Researcher: Which surface does the binder cover? The target is a calcineurin-like phosphoesterase domain-containing protein from Bacillales, possibly just one domain of it, and the design is a 64-residue minibinder.

Target sequence: MWFLAGCTGVFYLLFIVPTKWLKVERVDVPLGIDKKILHLSDIHIERNRISSEKIRDILKREKPDYVFITGDFTARESYIPRLEAYLTAFREHGMPVYAVFGNHDYRTFLLSLLLREWLEEKGVHVLINESIELEDFSLIGLDFYREDEFGVEKAFSNVSSKKPGIVLCHDPNDLAEVDKPFDLMLSGHLHGKQFNIPLFFKFISKGELAKRGIYKGFHEVEGRYLYISKGIGQAHWNLRFGVRSEMTIVNLRKKG

Starting binder: RRKRYEKIRELKEKLRIEVRKVIKSLNKGGGGNEEEFKKRFDELKEEFKEIVIELKEDEDEDDQ

Computed backbone of the complex, before any changes:
């Protein structure tokens, strides 16, 4: 009895607590722009232990100018309504919300259609290989499906050359596909390796960036800034080891 | 190949329009719970089944 209770307690502390223990990361990106972004990624609402109350508290405290979401809202249509609590928190605060889709959002074609229309009806602007000119920068949304180089060309076709470019892209490994100029990519997908066990990762590939040790946090890669979120929710199993759930305050004010 | 992509894009847009109609219907009916969403989702699946079959048939012909 006590042995099983002890084992259950250790399992809970190692694998469940990191999914409930939200880390608000802060990163300064030296673009000289007086704007603040709340970056979320990999919500996976069906495998997520972060309440909308925590989102409301962060929004009230930080008062970001934008919310950017880099994909993986859910993998199942039946879970779409569960996103309402998060979206209500954003609407209550009134800043614009932009998103791109990740691989889980495309688990089926029907899911992607339902999710896109539902999100747009709820005030989230989903960017599908397209850009929008904001006050101080161009925002470029790269979809999970880019049809080779066509999607990148389409996304950048109307981008101003006079302002910094910020790219939303779910998979940071896709940075190699972007032969267009930009200054910062915000991404997710890798979940900070989700089960961060040192020897274990020698046997599991997460793409070329992960092999180089680039799987979370802030980096400069071939002259461009890259941020990789550890994500809010979980992929596959609703567990984390050695990696906490994340939301990120991206401050662009620092001078380059 | 350009004509095939244009036909697929047209069918996808037709599908998107039908999805939008259903989403707006769910919002007007106060449907925010999982049960109401699932009911409407099953109706959408039947409607989409015919469109998906049409898309598949077009792809199969092009692969020949």
């Amino acid at each position: 009895m006590w042995f099983l209770a002890g084992c259950t307690g250790v399992f809970y502390l190692l694998f469940i607590v990191p999914t409930k223990w939200l880390k608000v990361e802060r990163v300064d990106v030296p673009l000289g722009i007086d704007k603040k972004i709340l970056h979320l990624s990999d919500i996976h609402i069906e495998r997520n232990r972060i309440s909308s109350e925590k989102i409301r508290d962060i929004l009230k405290r930080e008062k970001p100018d934008y919310v950017f979401i880099t994909g993986d809202f859910t993998a199942r249509e039946s879970y779409i309504p569960r996103l309402e609590a998060y979206l209500t928190a954003f609407r209550e605060h009134g800043m614009p919300v932009y998103a791109v889709f990740g691989n889980h959002d495309y688990r089926t074609f029907l899911l992607s259609l339902l999710l896109r229309e539902w999100l747009e009806e709820k005030g989230v602007h989903v960017l599908i290989n397209e850009s929008i000119e904001l006050e101080d920068f161009s925002l470029i949304g790269l979809d999970f499906y880019r049809e080779d180089e066509f999607g990148v060309e389409k996304a950048f076709s109307n981008v101003s050359s006079k302002k910094p470019g910020i790219v939303l892209c779910h998979d940071p490994n896709d940075l190699a596909e972007v032969d267009k100029p930009f200054d910062l990519m915000l991404s997710g997908h890798l979940h900070g390796k989700q089960f961060n066990i040192p020897l274990f990762f020698k046997f599991i590939s997460k793409g070329e960036l992960a092999k180089r040790g680039i799987y979370k946090g802030f980096h400069e890669v071939e002259g461009r800034y890259l941020y990789i979120s550890k994500g809010i929710g979980q992929a596959h199993w609703n567990l984390r080891f050695g990696v906490r759930s994340e939301m990120t305050i991206v401050n662009l004010r620092k001078k380059g | 190949r350009r004509k095939r992509y244009e036909k697929i894009r047209e069918l996808k847009e037709k599908l998107r329009i039908e999805v939008r109609k259903v989403i707006k219907s769910l919002n007007k009916g106060g449907g925010g719970n999982e049960e109401e969403f699932k009911k409407r989702f099953d109706e959408l699946k039947e409607e989409f089944k015919e469109i998906v079959i049409e898309l598949k048939e077009d792809e199969d012909e092009d692969d020949q």

Modeller: The site is a mostly helical surface with some loop residues, mixing aromatic, aliphatic and charged side chains. Every structure and effect on binding here is computed, so treat each as a plausible guess and not a measurement.

Researcher: The first candidate is F41L, in the binder's second helix. What does Phe41 touch, and what happens?

Modeller: Its contacts are unknown, because the starting design cannot be placed reliably on the target. The candidate outperforms it in silico and becomes the running best. Leu41 rests against target Glu77, and the smaller side chain may let the helix settle more easily.

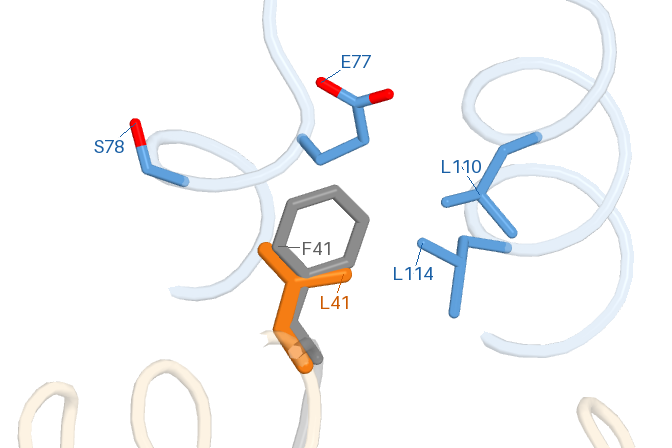
F41L near target Glu77, Ser78, Leu110 and Leu114, with the old side chain gray, the new one orange and target residues blue. These views use one predicted model apiece and draw its polar contacts as dashes; the text goes by what most predictions agree on, which may be fewer bonds.

Researcher: On top of that, what about L15H+F37W+K45R?

Modeller: Leu15, in the first helix, lies against target Phe109, Leu110 and Leu113. In the second, Phe37 meets target Ile80, Pro81 and Trp118, and Lys45 meets target Leu110. The modelled interface improves, and all three mutations carry forward.

Trp37 keeps those partners, adds target Ser78 and Leu114, and hydrogen-bonds to the backbone of target Glu77, with which Arg45 forms a salt bridge. His15 only grazes target Leu113, and binder Arg16 leaves it. Binder Arg2 now reaches target Phe150, and Tyr5 reaches target Tyr145 and Glu147. Tryptophan's larger ring and NH donor may help, but no single mutation can take the credit.

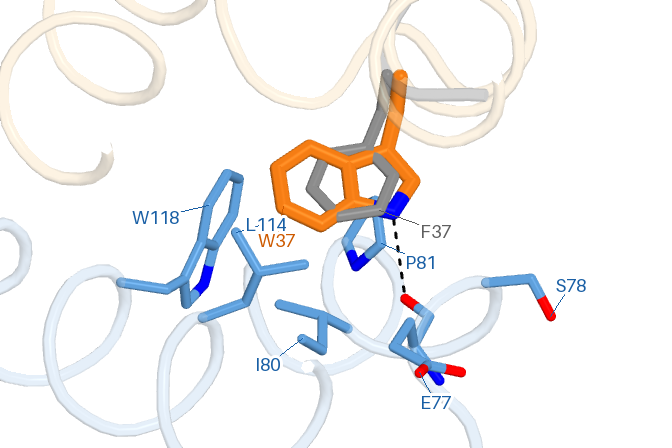
F37W among target Glu77, Ser78, Ile80, Pro81, Leu114 and Trp118.

Researcher: What does R2E+Y5A do?

Modeller: It replaces the first-helix residues resting on target Phe150, Tyr145 and Glu147. Predicted binding is far weaker, with no reliable placement. Alanine lacks tyrosine's broad ring, and glutamate brings negative charge toward an acidic loop, so either could be responsible.

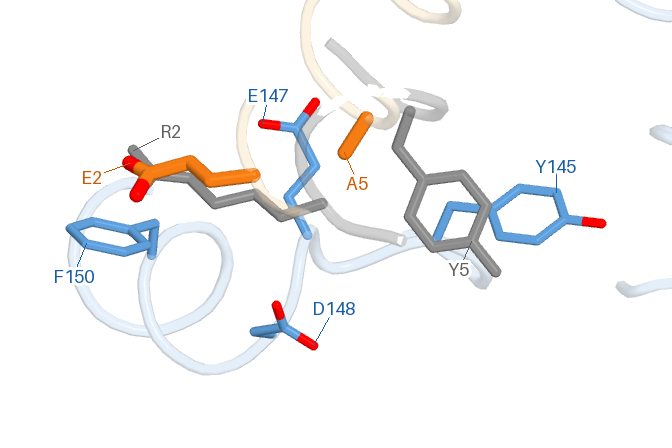
R2E+Y5A laid onto the earlier design's pose, near target Tyr145, Glu147, Asp148 and Phe150.

Researcher: And E34I+L55F, in the second helix?

Modeller: Glu34 forms a salt bridge with target Arg82, and Leu55 leans on target Phe109. This candidate underperforms badly in silico and is dropped. Its position on the target is uncertain. Isoleucine cannot pair with arginine, and phenylalanine may crowd Phe109, but the effects cannot be separated.

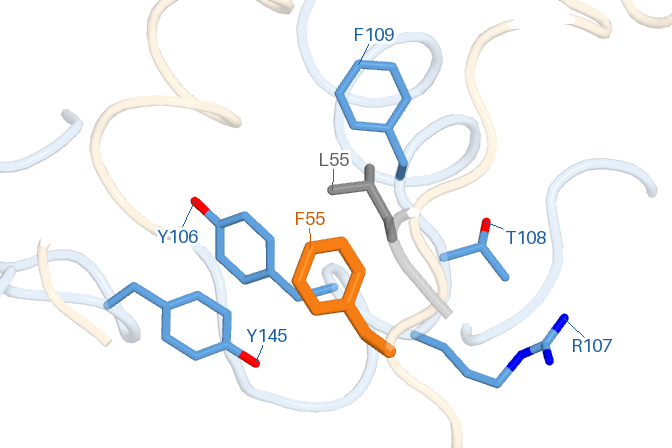
L55F laid onto the earlier design's pose, near target Tyr106, Phe109 and Tyr145.

Researcher: How does L26Y+E35D fare?

Modeller: Neither Leu26, in the first helix, nor Glu35, in the second, touches the target consistently. Predicted binding is stronger, making this the running best. Tyr26 lies against target Trp118, while Asp35 has no lasting partner. Binder Ile23 trades target Glu121 for Leu114, Asn27 loses its hydrogen bond to target Lys122, and Trp37 leaves target Ile80. Added aromatic packing is a plausible reason, though the mutations arrive together.

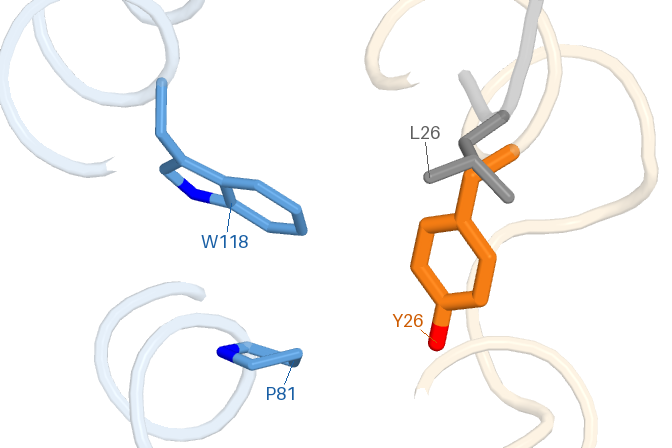
L26Y beside target Pro81 and Trp118.

Researcher: What about K49R+I53E?

Modeller: Lys49 and Ile53 sit in the second helix without regular target partners. The candidate outperforms the running best in silico and replaces it. Arg49 and Glu53 also stay out of the interface, so contacts do not explain the gain. Being a helical turn apart, they might steady the binder by pairing their charges.

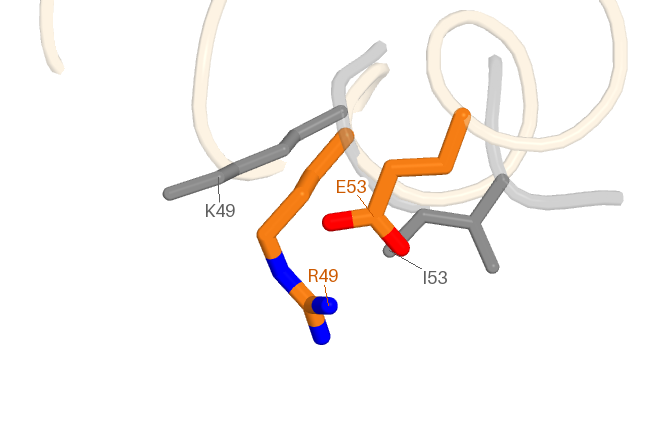
K49R+I53E, with no target residue close enough to draw.

Researcher: What comes of S25A+N27R+D63L?

Modeller: Asn27, late in the first helix, brushes target Trp118 and Lys122. Nearby Ser25 and the second helix's Asp63 make no persistent contact. The modelled interface deteriorates sharply, and the running best stays. No dependable pose emerges, and such faint original contacts do not explain why.

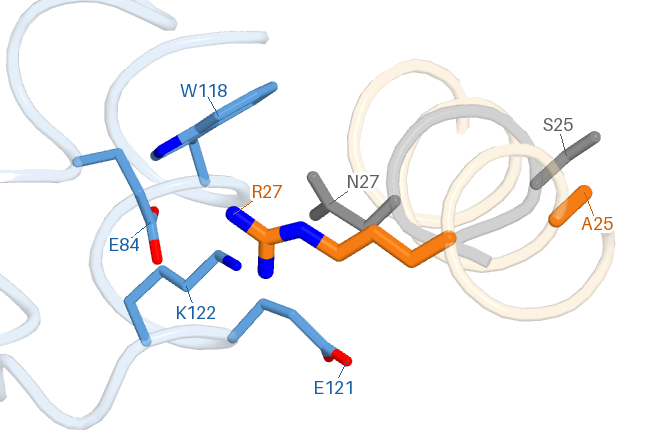
S25A+N27R laid onto the earlier design's pose, near target Glu84, Trp118, Glu121 and Lys122.

Researcher: And V22F+I23L, in the first helix?

Modeller: Val22 has no regular partner, whereas Ile23 sits against target Leu114, Glu117 and Trp118. Predicted binding is weaker, so neither mutation is kept. Leu23 retains those partners and Phe22 reaches target Leu114. Binder Arg20, Asn27 and Trp37 gain contacts, but Tyr26 leaves target Trp118 and Lys24 leaves target Glu121. The changed shapes may shift the helix, making new contacts at the expense of more useful ones.

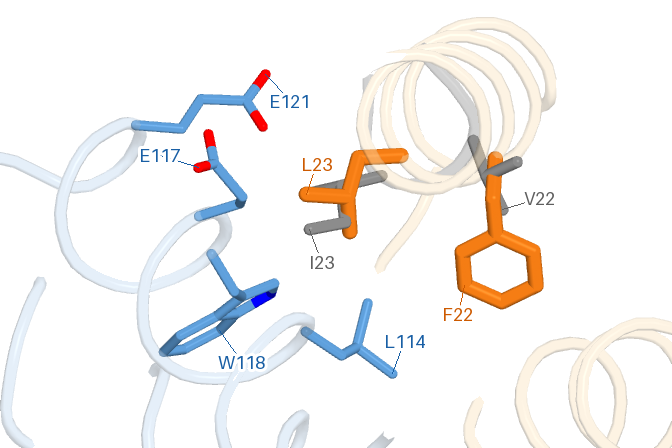
V22F+I23L beside target Leu114, Glu117, Trp118 and Glu121.

Researcher: What happens with V19F+I23H?

Modeller: Val19, a turn before Ile23, touches target Leu113 and shares target Leu114 and Glu117 with it. The candidate falls far behind in silico, with no trustworthy placement. Phenylalanine may be too bulky here, and histidine too polar for the surface around target Leu114 and Trp118.

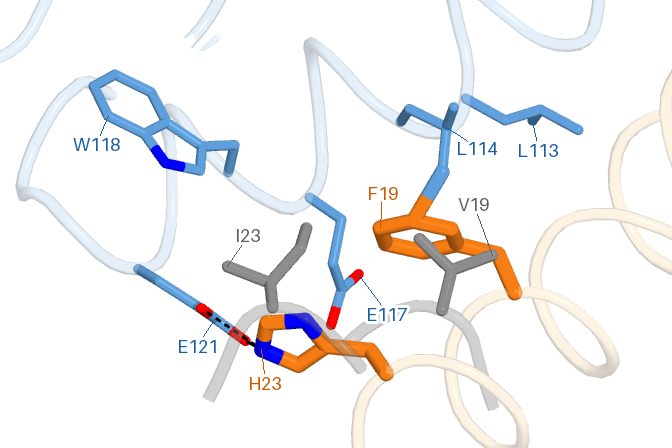
V19F+I23H near target Leu113, Leu114, Glu117, Trp118 and Glu121.

Researcher: How about G32N?

Modeller: Gly32 lies in the loop between the binder's helices, without a steady target partner. Predicted binding is essentially unchanged, and the running best keeps glycine. Asn32 finds no partner either, which probably explains the tolerance.

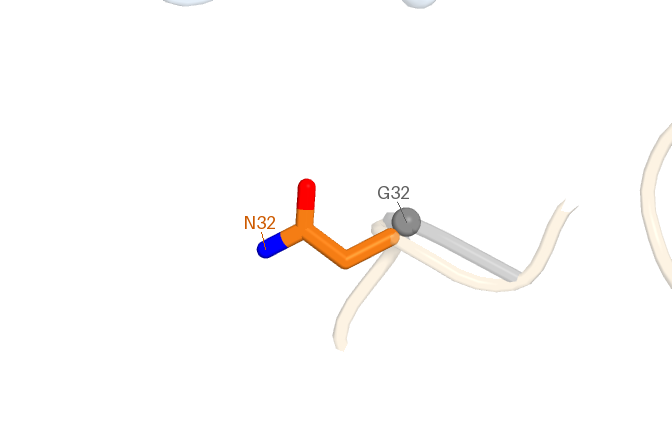
G32N, with no target residue near enough to show.

Researcher: What does R16L+E59I do?

Modeller: Arg16, in the first helix, lies against target Glu117 and forms a salt bridge with it, though close to the like charge of target Arg116. Glu59, in the second, is outside the interface. The modelled interface deteriorates greatly. Leu16 still touches Glu117 but cannot pair with its charge, and Ile59 gains nothing. Binder Tyr5 leaves target Tyr145 and Glu147, and Ile8 leaves target Phe109. The bridge may hold the first helix in place, outweighing the nearby repulsion.

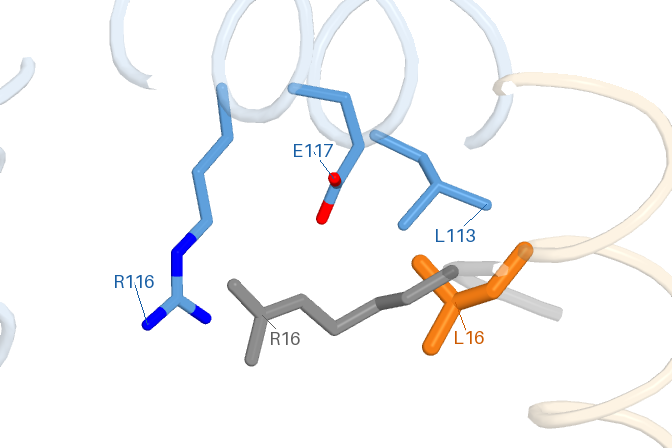
R16L beside target Leu113, Arg116 and Glu117.

Researcher: And K12V+I23L+K38N?

Modeller: Lys12, in the first helix, runs along target Phe109 and Leu113 and hydrogen-bonds to target Ser112. Ile23 meets target Leu114, Glu117 and Trp118, while Lys38, in the second helix, has no stable contact. Predicted binding is much weaker, and the pose is unresolved. Valine lacks lysine's reach and donor group, which could matter, although I23L may also contribute.

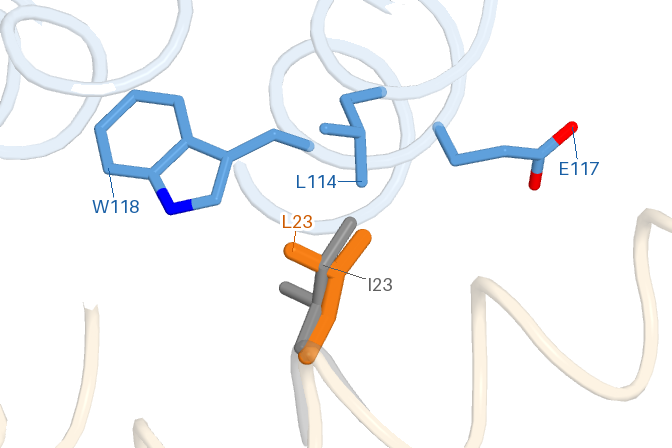
I23L beside target Leu114, Glu117 and Trp118.

Researcher: How does R2F+V19F compare?

Modeller: Arg2 rests on target Phe150, and Val19 on target Leu113, Leu114 and Glu117. The candidate underperforms by a wide margin in silico and cannot be placed with confidence. Both candidates containing Phe19 behave this way, which suggests crowding, but neither isolates it.

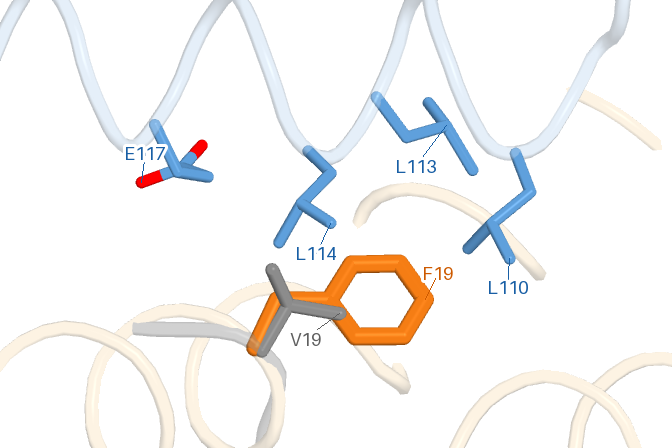
V19F among target Leu110, Leu113, Leu114 and Glu117.

Researcher: What about R20K+L44M?

Modeller: Arg20, in the first helix, forms a salt bridge with target Glu117. Leu44, in the second, nestles against target Leu110 and Leu114. The modelled interface deteriorates, so the pair is discarded. Lys20 touches Glu117 without the bridge, and Met44 keeps only Leu114. Charge and hydrophobicity are preserved, so side-chain shape probably matters at one or both positions.

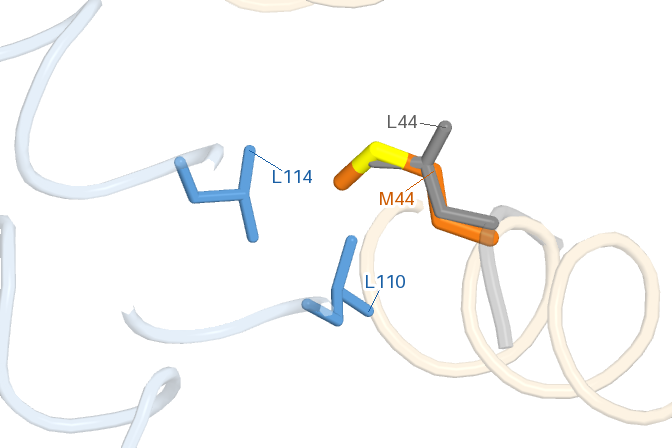
L44M beside target Leu110 and Leu114.

Researcher: And K24N+R45K?

Modeller: Lys24, in the first helix, leans on target Glu121, and Arg45 pairs with target Glu77. In silico the candidate roughly ties the running best, which stays. Asn24 only skims Glu121, and Lys45 skims target Glu77 and Leu110, while binder Arg20 gains a salt bridge to Glu121. Either that bridge compensates, or the original contacts contribute little.

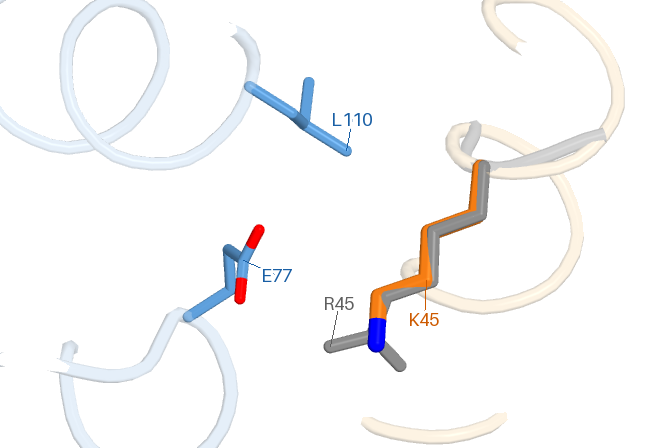
R45K near target Glu77 and Leu110.

Researcher: What follows from R2E+Y5R?

Modeller: Arg2 covers target Phe150, and Tyr5 covers target Tyr145 and Glu147. Predicted binding is far weaker. Neither replacement holds a contact, even though Arg5 might have paired with Glu147. Binder Arg9 loses its salt bridge to that glutamate, and Ile8 and Leu11 leave target Phe109. As with R2E+Y5A, the original pair seems to anchor this end of the helix.

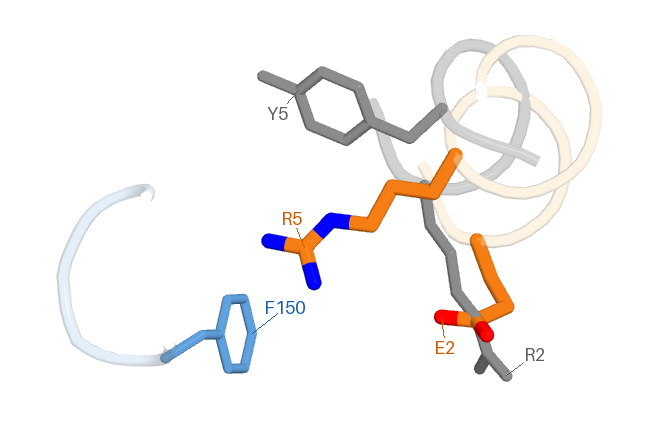
R2E+Y5R near target Phe150, with the old binder laid onto the new pose.

Researcher: How does K12V+L55S do?

Modeller: Both original residues touch target Phe109, and Lys12 also engages target Ser112 and Leu113. The modelled interface deteriorates severely. Val12 keeps only Phe109, which Ser55 hardly reaches. Binder Phe48 leaves target Leu113, and Arg9 loses its bridge to target Glu147. Shortening both side chains probably loosens the packing around Phe109.

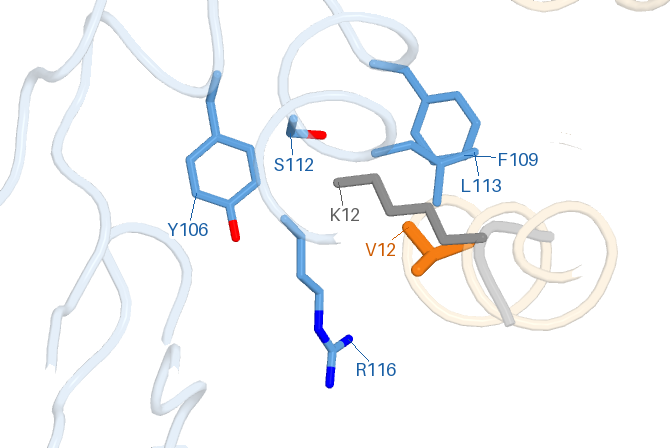
K12V near target Tyr106, Phe109, Ser112, Leu113 and Arg116.

Researcher: What about I23L+N27R+N33D?

Modeller: Ile23 contacts target Leu114, Glu117 and Trp118, Asn27 grazes target Trp118 and Lys122, and Asn33 in the binder's loop has no regular partner. The candidate underperforms heavily in silico. Leu23 loses Leu114, and Asp33 stays unengaged. Arg27 forms a salt bridge with target Glu121 and binder Arg20 settles against Glu117, but Lys24 leaves Glu121 and Glu34 loses its bridge to target Arg82. The new pairing may displace better ones. Every candidate replacing Ile23 fares worse, though always alongside other mutations.

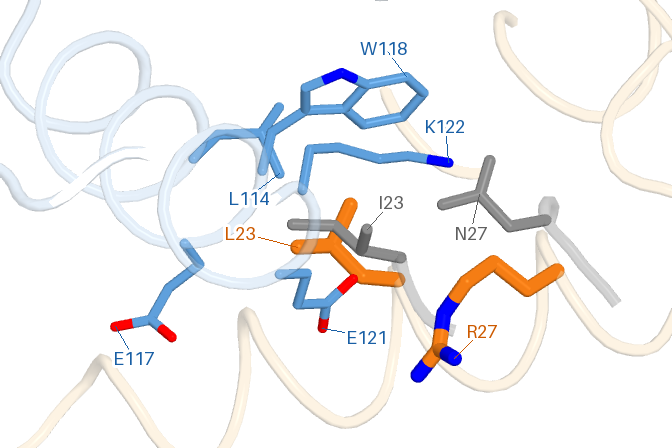
I23L+N27R near target Leu114, Glu117, Trp118, Glu121 and Lys122.

Researcher: Which design is best overall?

Modeller: The one carrying L15H+L26Y+E35D+F37W+L41 from F41L, together with K45R+K49R+I53E. Its predicted binding is far stronger than the start's, and its interface is modelled with confidence.

Final binder: RRKRYEKIRELKEKHRIEVRKVIKSYNKGGGGNEDEWKKRLDELREEFREIVEELKEDEDEDDQ

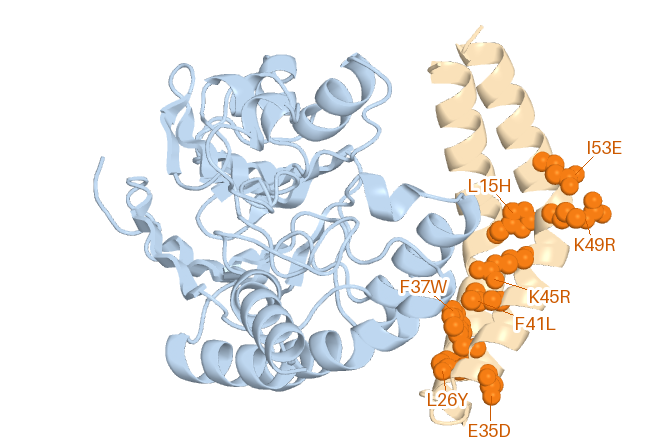
The final complex, with the target pale blue, the binder pale orange and side chains that differ from the start as orange spheres.

Researcher: So what does this target want from a binder?

Modeller: The predictions favor two helices covering target Phe109, Leu110, Leu113, Leu114 and Trp118. Binder Ile8, Leu11, Phe48, Ile51 and Leu55 gather around Phe109, with the long Lys12 also reaching target Ser112. Compact, branched Val19, Ile23 and Leu44 suit the target's leucines. Aromatic Tyr26 and Trp37 meet Trp118, and Leu41 fits beside target Glu77 and Ser78.

Around that core, they favor matching charges: binder Arg16 and Arg20 at target Glu117, Arg9 at target Glu147, and Glu34 at target Arg82, with Arg2 and Tyr5 lying over target Phe150 and Tyr145. Binder Arg45's bridge appears more negotiable.

They disfavor a large ring at binder position 19, replacing Ile23, shortening Lys12 or Leu55, and stripping the contacts at the start of the first helix. These cautions come from combined mutations, so each remains an inference.